Researcher: The target is a Paraburkholderia trypsin-like peptidase domain-containing protein: MRSFERPEWGDRSQMNYSDFEDNLVRVNQGSGILVPAMTDEFCYVFTAKHNLSANENTITDRNGVELGKVKSDLCFPHQDRDAAVIVLKGVAPKPLLLDCQSLGRKQEITLGGFPSTRSKFVGEDATRFFDGEIKRADEYEFSIFCEEFPTQDDIMGVSGGGVFVDFGSEWILAGIEYSVEREAEENNTQLKVCRVLVFEQIIRDNALPLAIALYTFRCPRRPRQQAVYIQ

The starting minibinder is: MRRKRKYKYPIIFKNGSLVYEGALIVEEDDDEIEVRLVAPLGLVSLEDFEDMDLEEVIDFLENNIEGWDVEISEPEDL

The two are predicted to dock like this:
């Protein structure tokens, strides 16, 4: 279980935010993540269900360029959870791997999205990143705590933002933030996250092309004995 | 710091006309073998690999993914 935990907060690489920053998009007034699909015809936008409008949804990149307006028949909300998948044509996102591994308490993460307070900015000034860790996790959701937890005003608009894990050579998407926990029992506000598995359910339930995932696990080492040693 | 060996097995996943080029990436040292599989979402679950060694994982992928032809190539050093 502990093979997936990063050592310490201060050891994080900062060089790879550009690996996923171009996958961040606005979904109406909230946030979302571009995710490649196994087709050349479209990609996905993963977002929070509550970001969806009834008739069409406007997808805008971080430079303020409208990527598309997507009608509700190409927007697929989860029945029960605050998650949705949007089919977006005409956009080829950078590769992004999805984390299907089990993540637990203390896993270091980074949340990225578009705070409403930055709605008039473009480029690097439009996005904000929050480093933190997982506090509680179950099969479909986890909660996170961020080190410099912003005020409630600073979080507005971030819903639908991506929660990423740094695996040394790459960042992978672990889930989509959708809510602030209103009852802060530990004197801290926590954010709730739908895991990638929820979005897999949406994709499968609607017979859509698969996305690409990263599965990380350990294998037992078979004895490779003495032939390697110089004895 | 202990030396780690890192290598990858290229994988081609096929289902009808769908083709995806994934990989099985291995990092190992004297004590541990860590595996990263890049594959279409939902083809496997981590429970499928429980207690399998690397040879068993490769065999499973090649022979147990219903509806998919999975071709794993010779490993390449990274």
């Amino acid at each position: 279980m502990r093979s997936f935990e990063r050592p310490e907060w201060g050891d994080r690489s900062q060089m790879n935010y550009s690996d996923f920053e171009d996958n961040l998009v606005r979904v109406n007034q909230g946030s979302g993540i571009l995710v490649p699909a196994m087709t050349d015809e479209f990609c996905y936008v993963f977002t929070a269900k509550h970001n969806l409008s009834a008739n069409e949804n406007t997808i805008t990149d971080r430079n303020g360029v409208e990527l598309g307006k997507v009608k509700s028949d190409l927007c697929f909300p989860h029945q029960d959870r605050d998650a949705a998948v949007i089919v977006l044509k005409g956009v080829a996102p950078k590769p992004l791997l999805l984390d299907c591994q089990s993540l637990g308490r203390k896993q270091e993460i980074t949340l990225g999205g578009f705070p409403s307070t930055r709605s008039k900015f473009v480029g690097e000034d439009a996005t904000r990143f929050f480093d933190g860790e997982i506090k509680r996790a179950d099969e479909y959701e986890f909660s996170i705590f961020c080190e410099e937890f912003p005020t409630q005003d600073d979080i507005m608009g971030v819903s639908g933002g991506g929660v990423f894990v740094d695996f040394g050579s790459e960042w992978i998407l672990a889930g989509i933030e959708y809510s602030v926990e209103r009852e802060a029992e530990e004197n801290n506000t926590q954010l709730k996250v739908c895991r990638v598995l929820v979005f897999e359910q949406i994709i499968r339930d609607n017979a859509l092309p698969l996305a690409i995932a990263l599965y990380t696990f350990r294998c037992p080492r078979r004895p490779r004995q003495q032939a390697v040693y110089i004895q | 710091m202990r030396r780690k060996r890192k290598y990858k097995y290229p994988i081609i996943f096929k289902n009808g006309s769908l083709v995806y080029e994934g990989a099985l990436i291995v990092e190992e040292d004297d004590d541990e073998i860590e595996v990263r599989l890049v594959a279409p979402l939902g083809l496997v679950s981590l429970e499928d690999f429980e207690d399998m060694d690397l040879e068993e994982v490769i065999d499973f992928l090649e022979n147990n993914i219903e509806g998919w032809d999975v071709e794993i190539s010779e490993p390449e050093d990274l």

Where do they meet?

Modeller: The binder's third strand pairs with the target's backbone from Ala211 to Cys219, with neighbouring loops covering target Tyr215 and Phe217. All structures and binding effects here are computed, so they are plausible estimates rather than measurements.

Researcher: Binder Asp31 grazes target Arg221, and Leu37 pairs with and rests against target Tyr215. With D31E/L37E, would binding get stronger?

Modeller: No, it is predicted to weaken sharply, with no reliable placement. Burying a charge beside Tyr215 may be responsible.

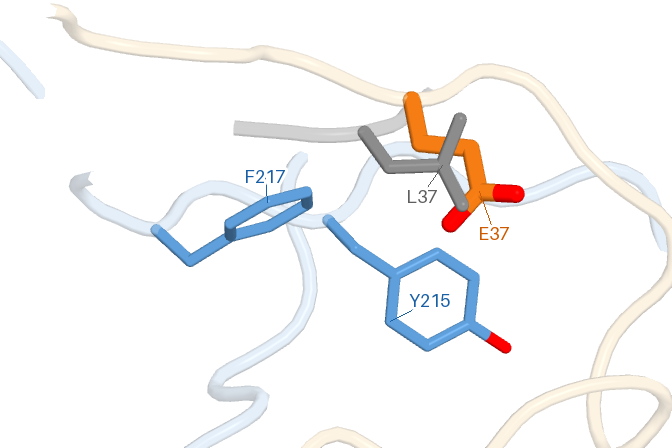
L37E beside target Tyr215 and Phe217, with the old side chain gray, the new orange and target residues blue. The close-ups each come from a single predicted structure, whose polar contacts are dashed; some don't hold up in repeat predictions, and the text doesn't count them.

Researcher: Binder Val44 also touches target Tyr215, hydrogen-bonding through its own backbone. Is L37H/V44P predicted to bind more strongly?

Modeller: No, much more weakly, with no convincing complex. Histidine adds polarity and proline removes a backbone hydrogen-bond donor; either could hurt.

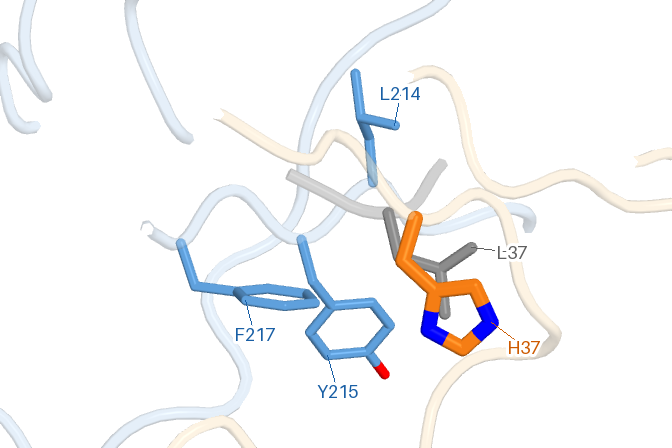
L37H near target Leu214, Tyr215 and Phe217.

Researcher: Binder Leu41 contacts target Cys100, Glu200, Ala211 and Ala213; Leu46 contacts target Gln101, Tyr215 and Phe217. Does L41A/L46E make the binder less sticky?

Modeller: No, it is modelled as far stickier, and becomes the current lead. Ala41 keeps its Glu200 contact and backbone bond to Ala211. Glu46 hydrogen-bonds to target Ser102's backbone, perhaps anchoring the loop, though either substitution could contribute.

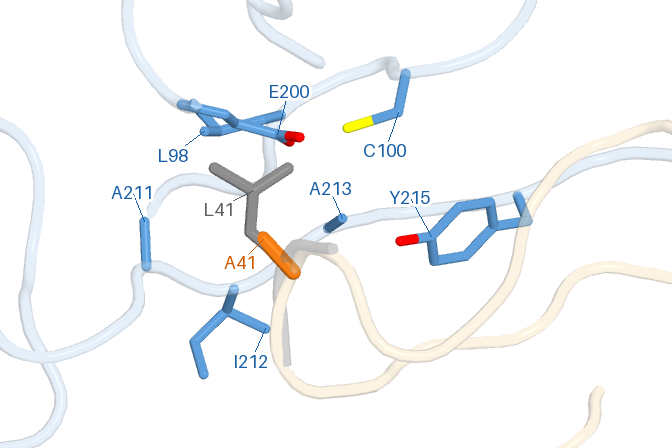
L41A near target Cys100, Glu200 and Ala211.

Researcher: Binder Leu37 and Ala41 pair with target Tyr215 and Ala211. Would L37V/A41W be a stronger or weaker candidate?

Modeller: Much weaker, the prediction suggests, with no dependable docking. Tryptophan may be too bulky, or valine too short.

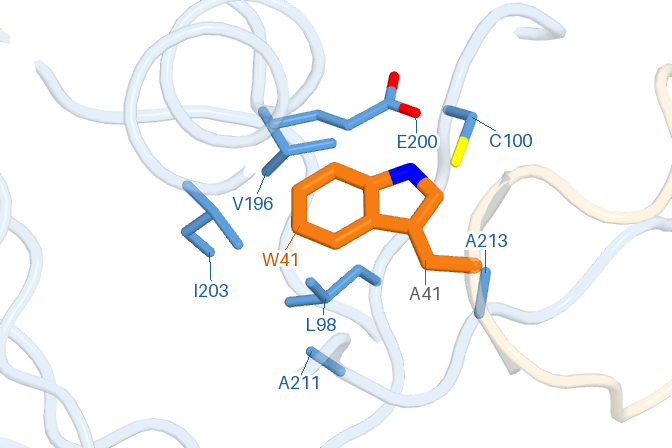
A41W among target Leu98, Val196 and Glu200.

Researcher: Binder Arg36 touches target Phe167, and Ala39 pairs with target Ala213. Would R36Y/A39I compromise the hold?

Modeller: Unlikely; the predicted hold tightens, making this the current lead. Tyr36 lies against target Phe167 and Thr216, while Ile39 keeps the pairing and reaches Tyr215. That packing may outweigh two lost Tyr215 contacts: binder Leu37's packing and Gly42's hydrogen bond.

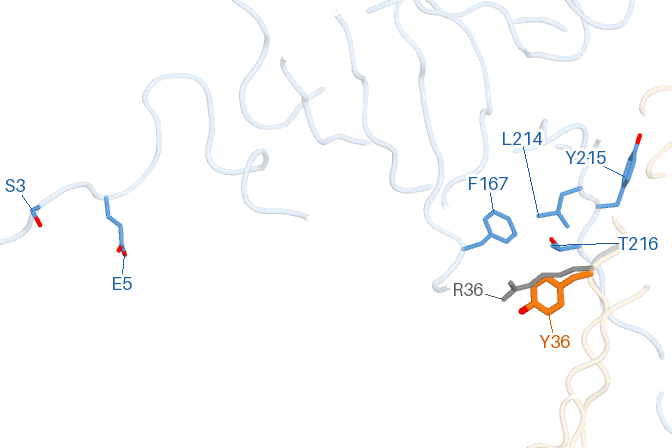
R36Y beside target Phe167 and Thr216.

Researcher: Binder Tyr20 rests on target Met38 and Ile212; Glu46 touches target Gln101 and bonds to Ser102. Is Y20R/E46N worth synthesizing for tighter binding?

Modeller: No, it is expected to bind far worse. Arg20 loses Ile212 but bonds to target Thr39 and Asp40. The shorter, neutral Asn46 loses the Ser102 bonds, and the gains apparently cannot compensate.

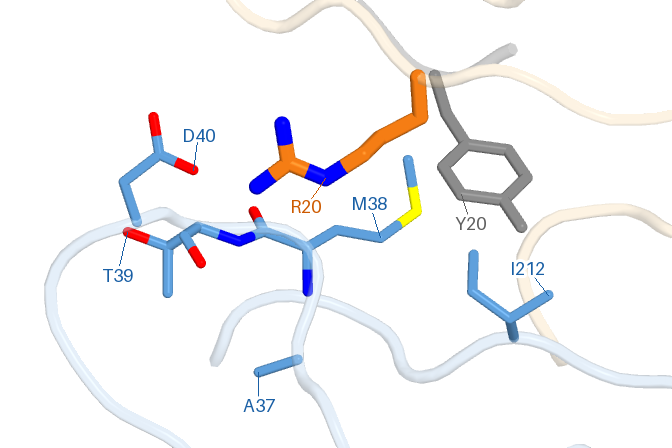
Y20R near target Met38, Thr39 and Asp40.

Researcher: Binder Val35 pairs with and touches target Phe217; Gly42 skims target Glu200 and Arg204. Would V35A/G42E strengthen binding?

Modeller: No, predicted binding falls steeply. Ala35 keeps both contacts with less hydrophobic surface, and Glu42 meets Glu200, where like charges may repel.

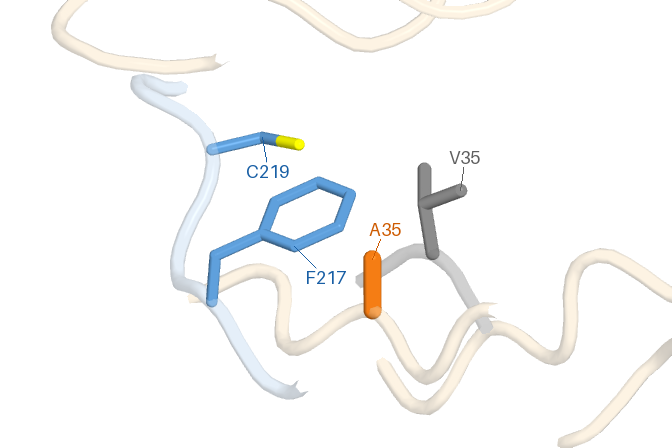
V35A beside target Phe217 and Cys219.

Researcher: Binder Ile11 has no lasting target contact, and Gly42 only faint ones. Is I11L/G42K predicted to bind more strongly?

Modeller: No, far more weakly. Leu11 stays uninvolved, while Lys42 lies against target Glu200 and Arg204. Variants with either charge at 42 suffer, so the loop may need glycine's flexibility.

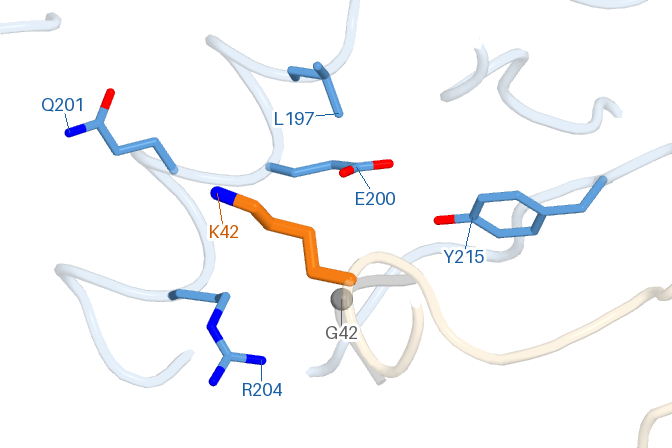
G42K near target Glu200 and Arg204.

Researcher: Binder Ala41 sits against target Ala211, and Glu46 bonds to target Ser102. Is A41G/E46L less sticky?

Modeller: Yes, less sticky in the prediction. Gly41 retains only its backbone bond. Leu46 reaches target Tyr215 and Phe217, but that packing may not repay the lost Ser102 hydrogen bonds.

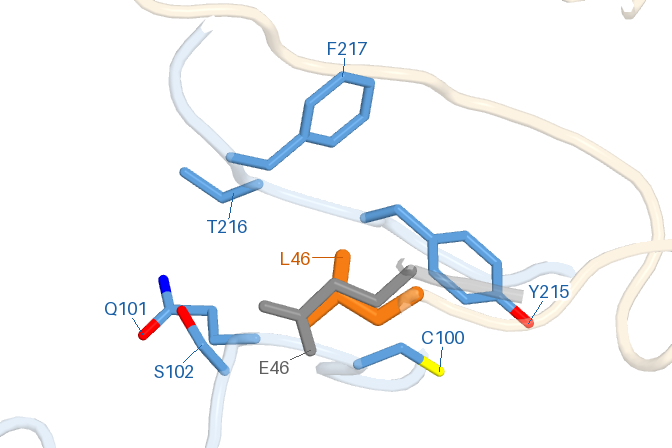
E46L near target Ser102, Tyr215 and Phe217.

Researcher: Binder Tyr36 contacts target Phe167 and Thr216, while Asp51 has no regular partner. Would Y36F/D51Q be stronger or weaker?

Modeller: Neither; it is computed as equivalent, so the current lead stays. Phe36 keeps both contacts, suggesting the hydroxyl is dispensable, and Gln51 merely brushes target Pro220.

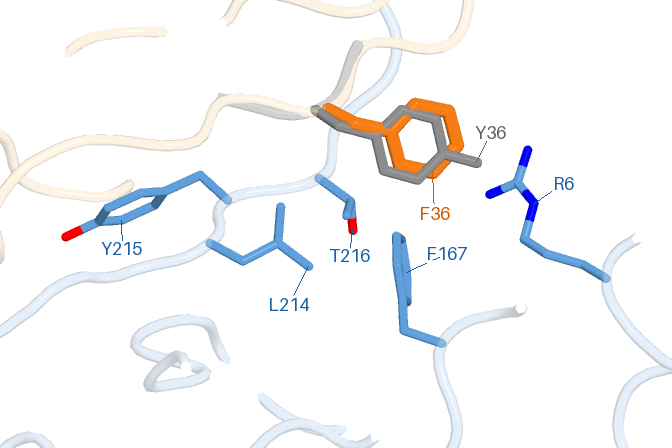
Y36F beside target Phe167 and Thr216.

Researcher: Binder Glu34 grazes target Phe217, and Glu46 holds target Ser102. Would E34R/E46K compromise the hold?

Modeller: Yes, severely, according to the prediction. Arg34 makes only glancing contacts, including one with the like-charged target Arg218. Lys46 touches Gln101 but loses Ser102, plausibly because its side chain cannot accept hydrogen bonds.

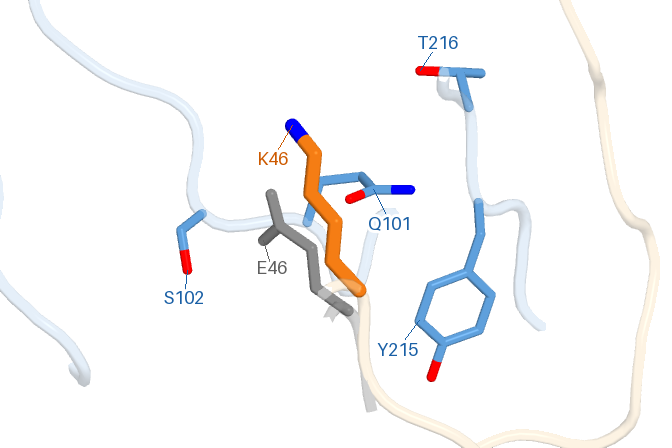
E46K near target Gln101 and Ser102.

Researcher: Y36H/E46R replaces the binder's partners for target Phe167, Thr216 and Ser102. Is it worth making for tighter binding?

Modeller: No, predicted binding is far worse. Both new residues hydrogen-bond to target Thr216, which binder Glu34 now touches too. Losing Ser102 probably costs more than these contacts return.

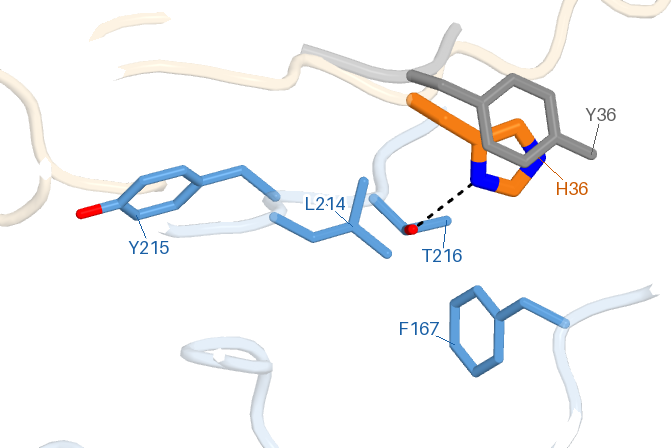
Y36H beside target Phe167 and Thr216.

Researcher: Binder Phe49 leans on target Phe217, while Glu46 engages target Gln101 and Ser102. Would E46K/F49L strengthen binding?

Modeller: No, it is expected to weaken greatly. Leu49 still meets Phe217, but Lys46 hardly engages anything, again suggesting that the Ser102 bonds matter.

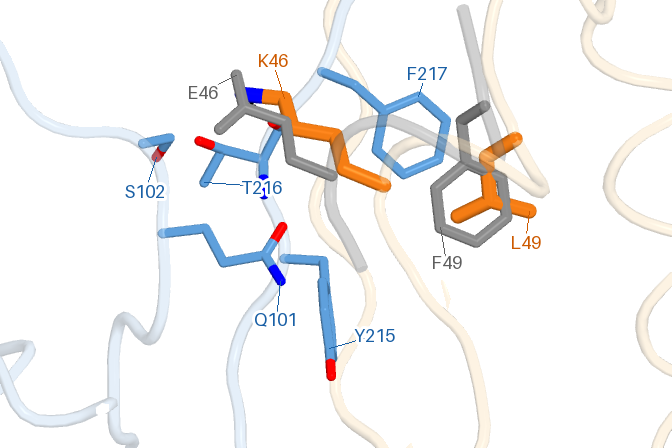
E46K/F49L near target Ser102 and Phe217.

Researcher: Binder Ala41 and Phe49 nestle against target Ala211 and Phe217. Is A41N/F49E predicted to bind more strongly?

Modeller: No, much more weakly, and no trustworthy arrangement emerges. Both polar replacements may be costly to bury, especially glutamate against an aromatic ring.

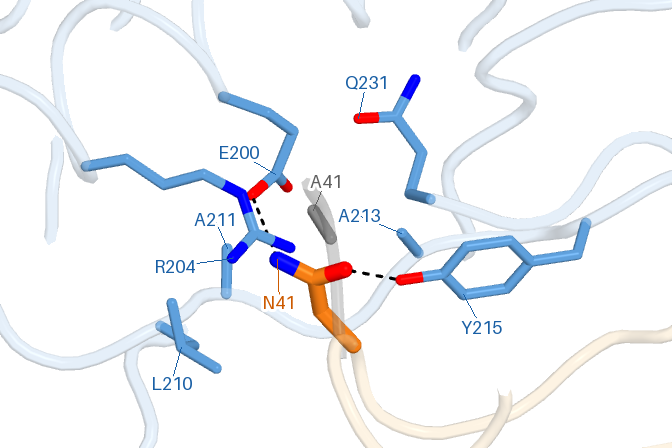
A41N near target Glu200, Ala211 and Ala213.

Researcher: Binder Tyr36 covers target Phe167 and Thr216, while Leu37 now only pairs with target Tyr215. Is Y36R/L37F less sticky?

Modeller: Yes, it is modelled as less sticky. Arg36 keeps Thr216 but loses Phe167. Phe37 contacts target Tyr215 and Phe217, and binder Val35 gains contacts too, so the interface does not clearly explain the decline.

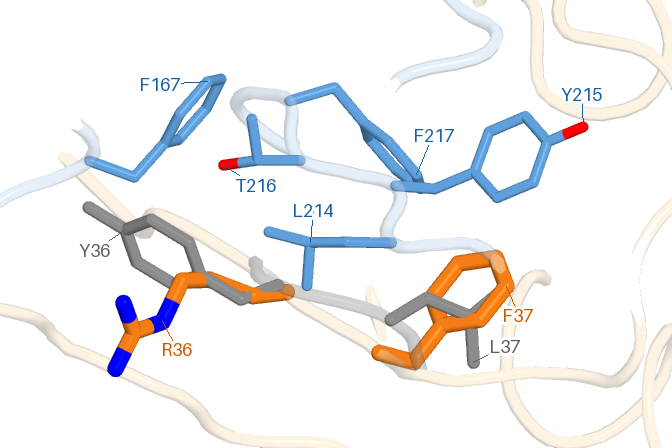
Y36R/L37F near target Phe167, Tyr215 and Phe217.

Researcher: Binder Glu34 scarcely reaches target Phe217, and Tyr36 still lies on target Phe167 and Thr216. Would E34D/Y36R be stronger or weaker?

Modeller: Stronger, by prediction, and it becomes the current lead. Asp34 touches target Pro7 and forms a salt bridge with Arg218. Arg36 bridges to target Glu170 and contacts Trp9, Leu214 and Thr216. Binder Glu27, Glu32 and Glu46 also gain packing against target Trp9, Arg218 and Phe4, respectively. Given the previous trial, arginine's value seems to depend on its neighbours.

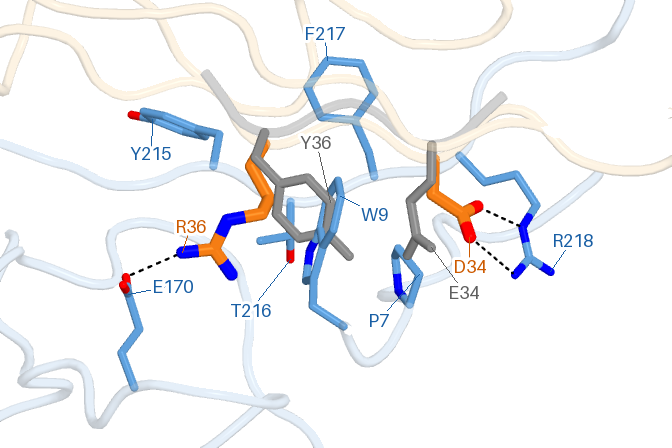
E34D/Y36R among target Pro7, Trp9, Glu170 and Arg218.

Researcher: Binder Asp34 now engages target Pro7 and Arg218, and Ala41 meets target Glu200 and Ala211. Would D34E/A41Y compromise the hold?

Modeller: Yes, the predicted loss is large. Tyr41 makes broad contacts, including target Leu98, Cys100 and Val196. However, Glu34 trades its partners for Thr216, binder Glu27 and Arg36 leave target Trp9, and Glu32 stops packing against Arg218. The longer acid or the bulky ring may displace that network.

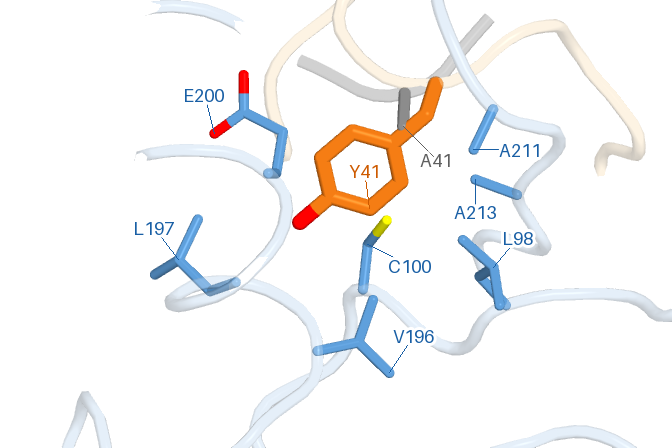
A41Y among target Leu98, Cys100 and Val196.

Researcher: Binder Glu27 touches target Trp9, and Glu28 forms a salt bridge with target Arg221. Is E27D/E28M worth synthesizing for tighter binding?

Modeller: Probably not; predicted binding looks unchanged, and the current lead stays. Asp27 keeps Trp9, while Met28 gives up the salt bridge, which apparently contributes little.

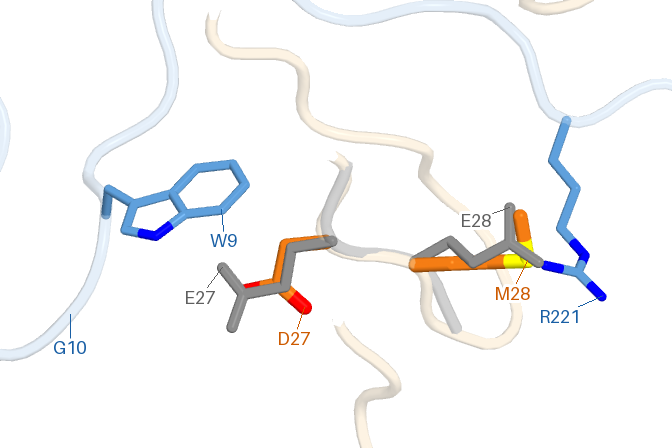
E27D/E28M near target Trp9 and Arg221.

Researcher: Which design is best overall?

Modeller: The one carrying E34D/A39I/L41A/L46E, predicted to bind far better than the start: MRRKRKYKYPIIFKNGSLVYEGALIVEEDDDEIDVRLVIPAGLVSEEDFEDMDLEEVIDFLENNIEGWDVEISEPEDL

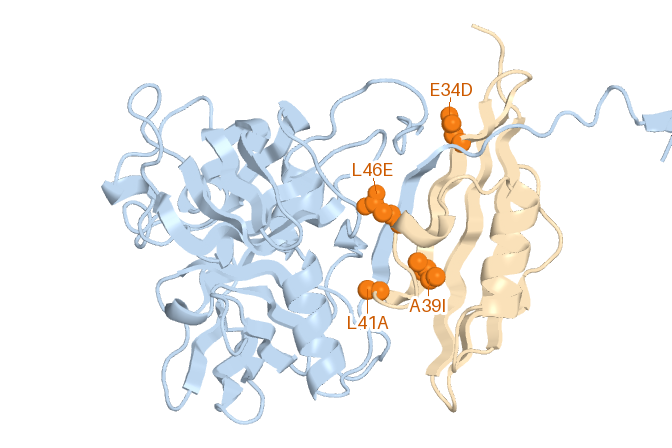
The final complex, with the target pale blue, the binder pale orange and side chains that differ from the start as orange spheres.

Researcher: What does this target want from a binder?

Modeller: The predictions favor a strand whose residues 33, 35, 37, 39 and 41 pair with the target's backbone, with hydrophobic Val35, Ile39, Val44 and Phe49 covering target Tyr215 and Phe217. They also favor binder Glu46 bonding to target Ser102, Asp34 and Arg36 complementing target Arg218 and Glu170, and aromatic Tyr20 against target Met38.

They argue for keeping binder Leu37, small Ala41 and flexible Gly42, and against bulky rings at 41, charges at 37, 42 or 49, and positive side chains at 46. Because substitutions come in pairs, each single-position preference remains an inference.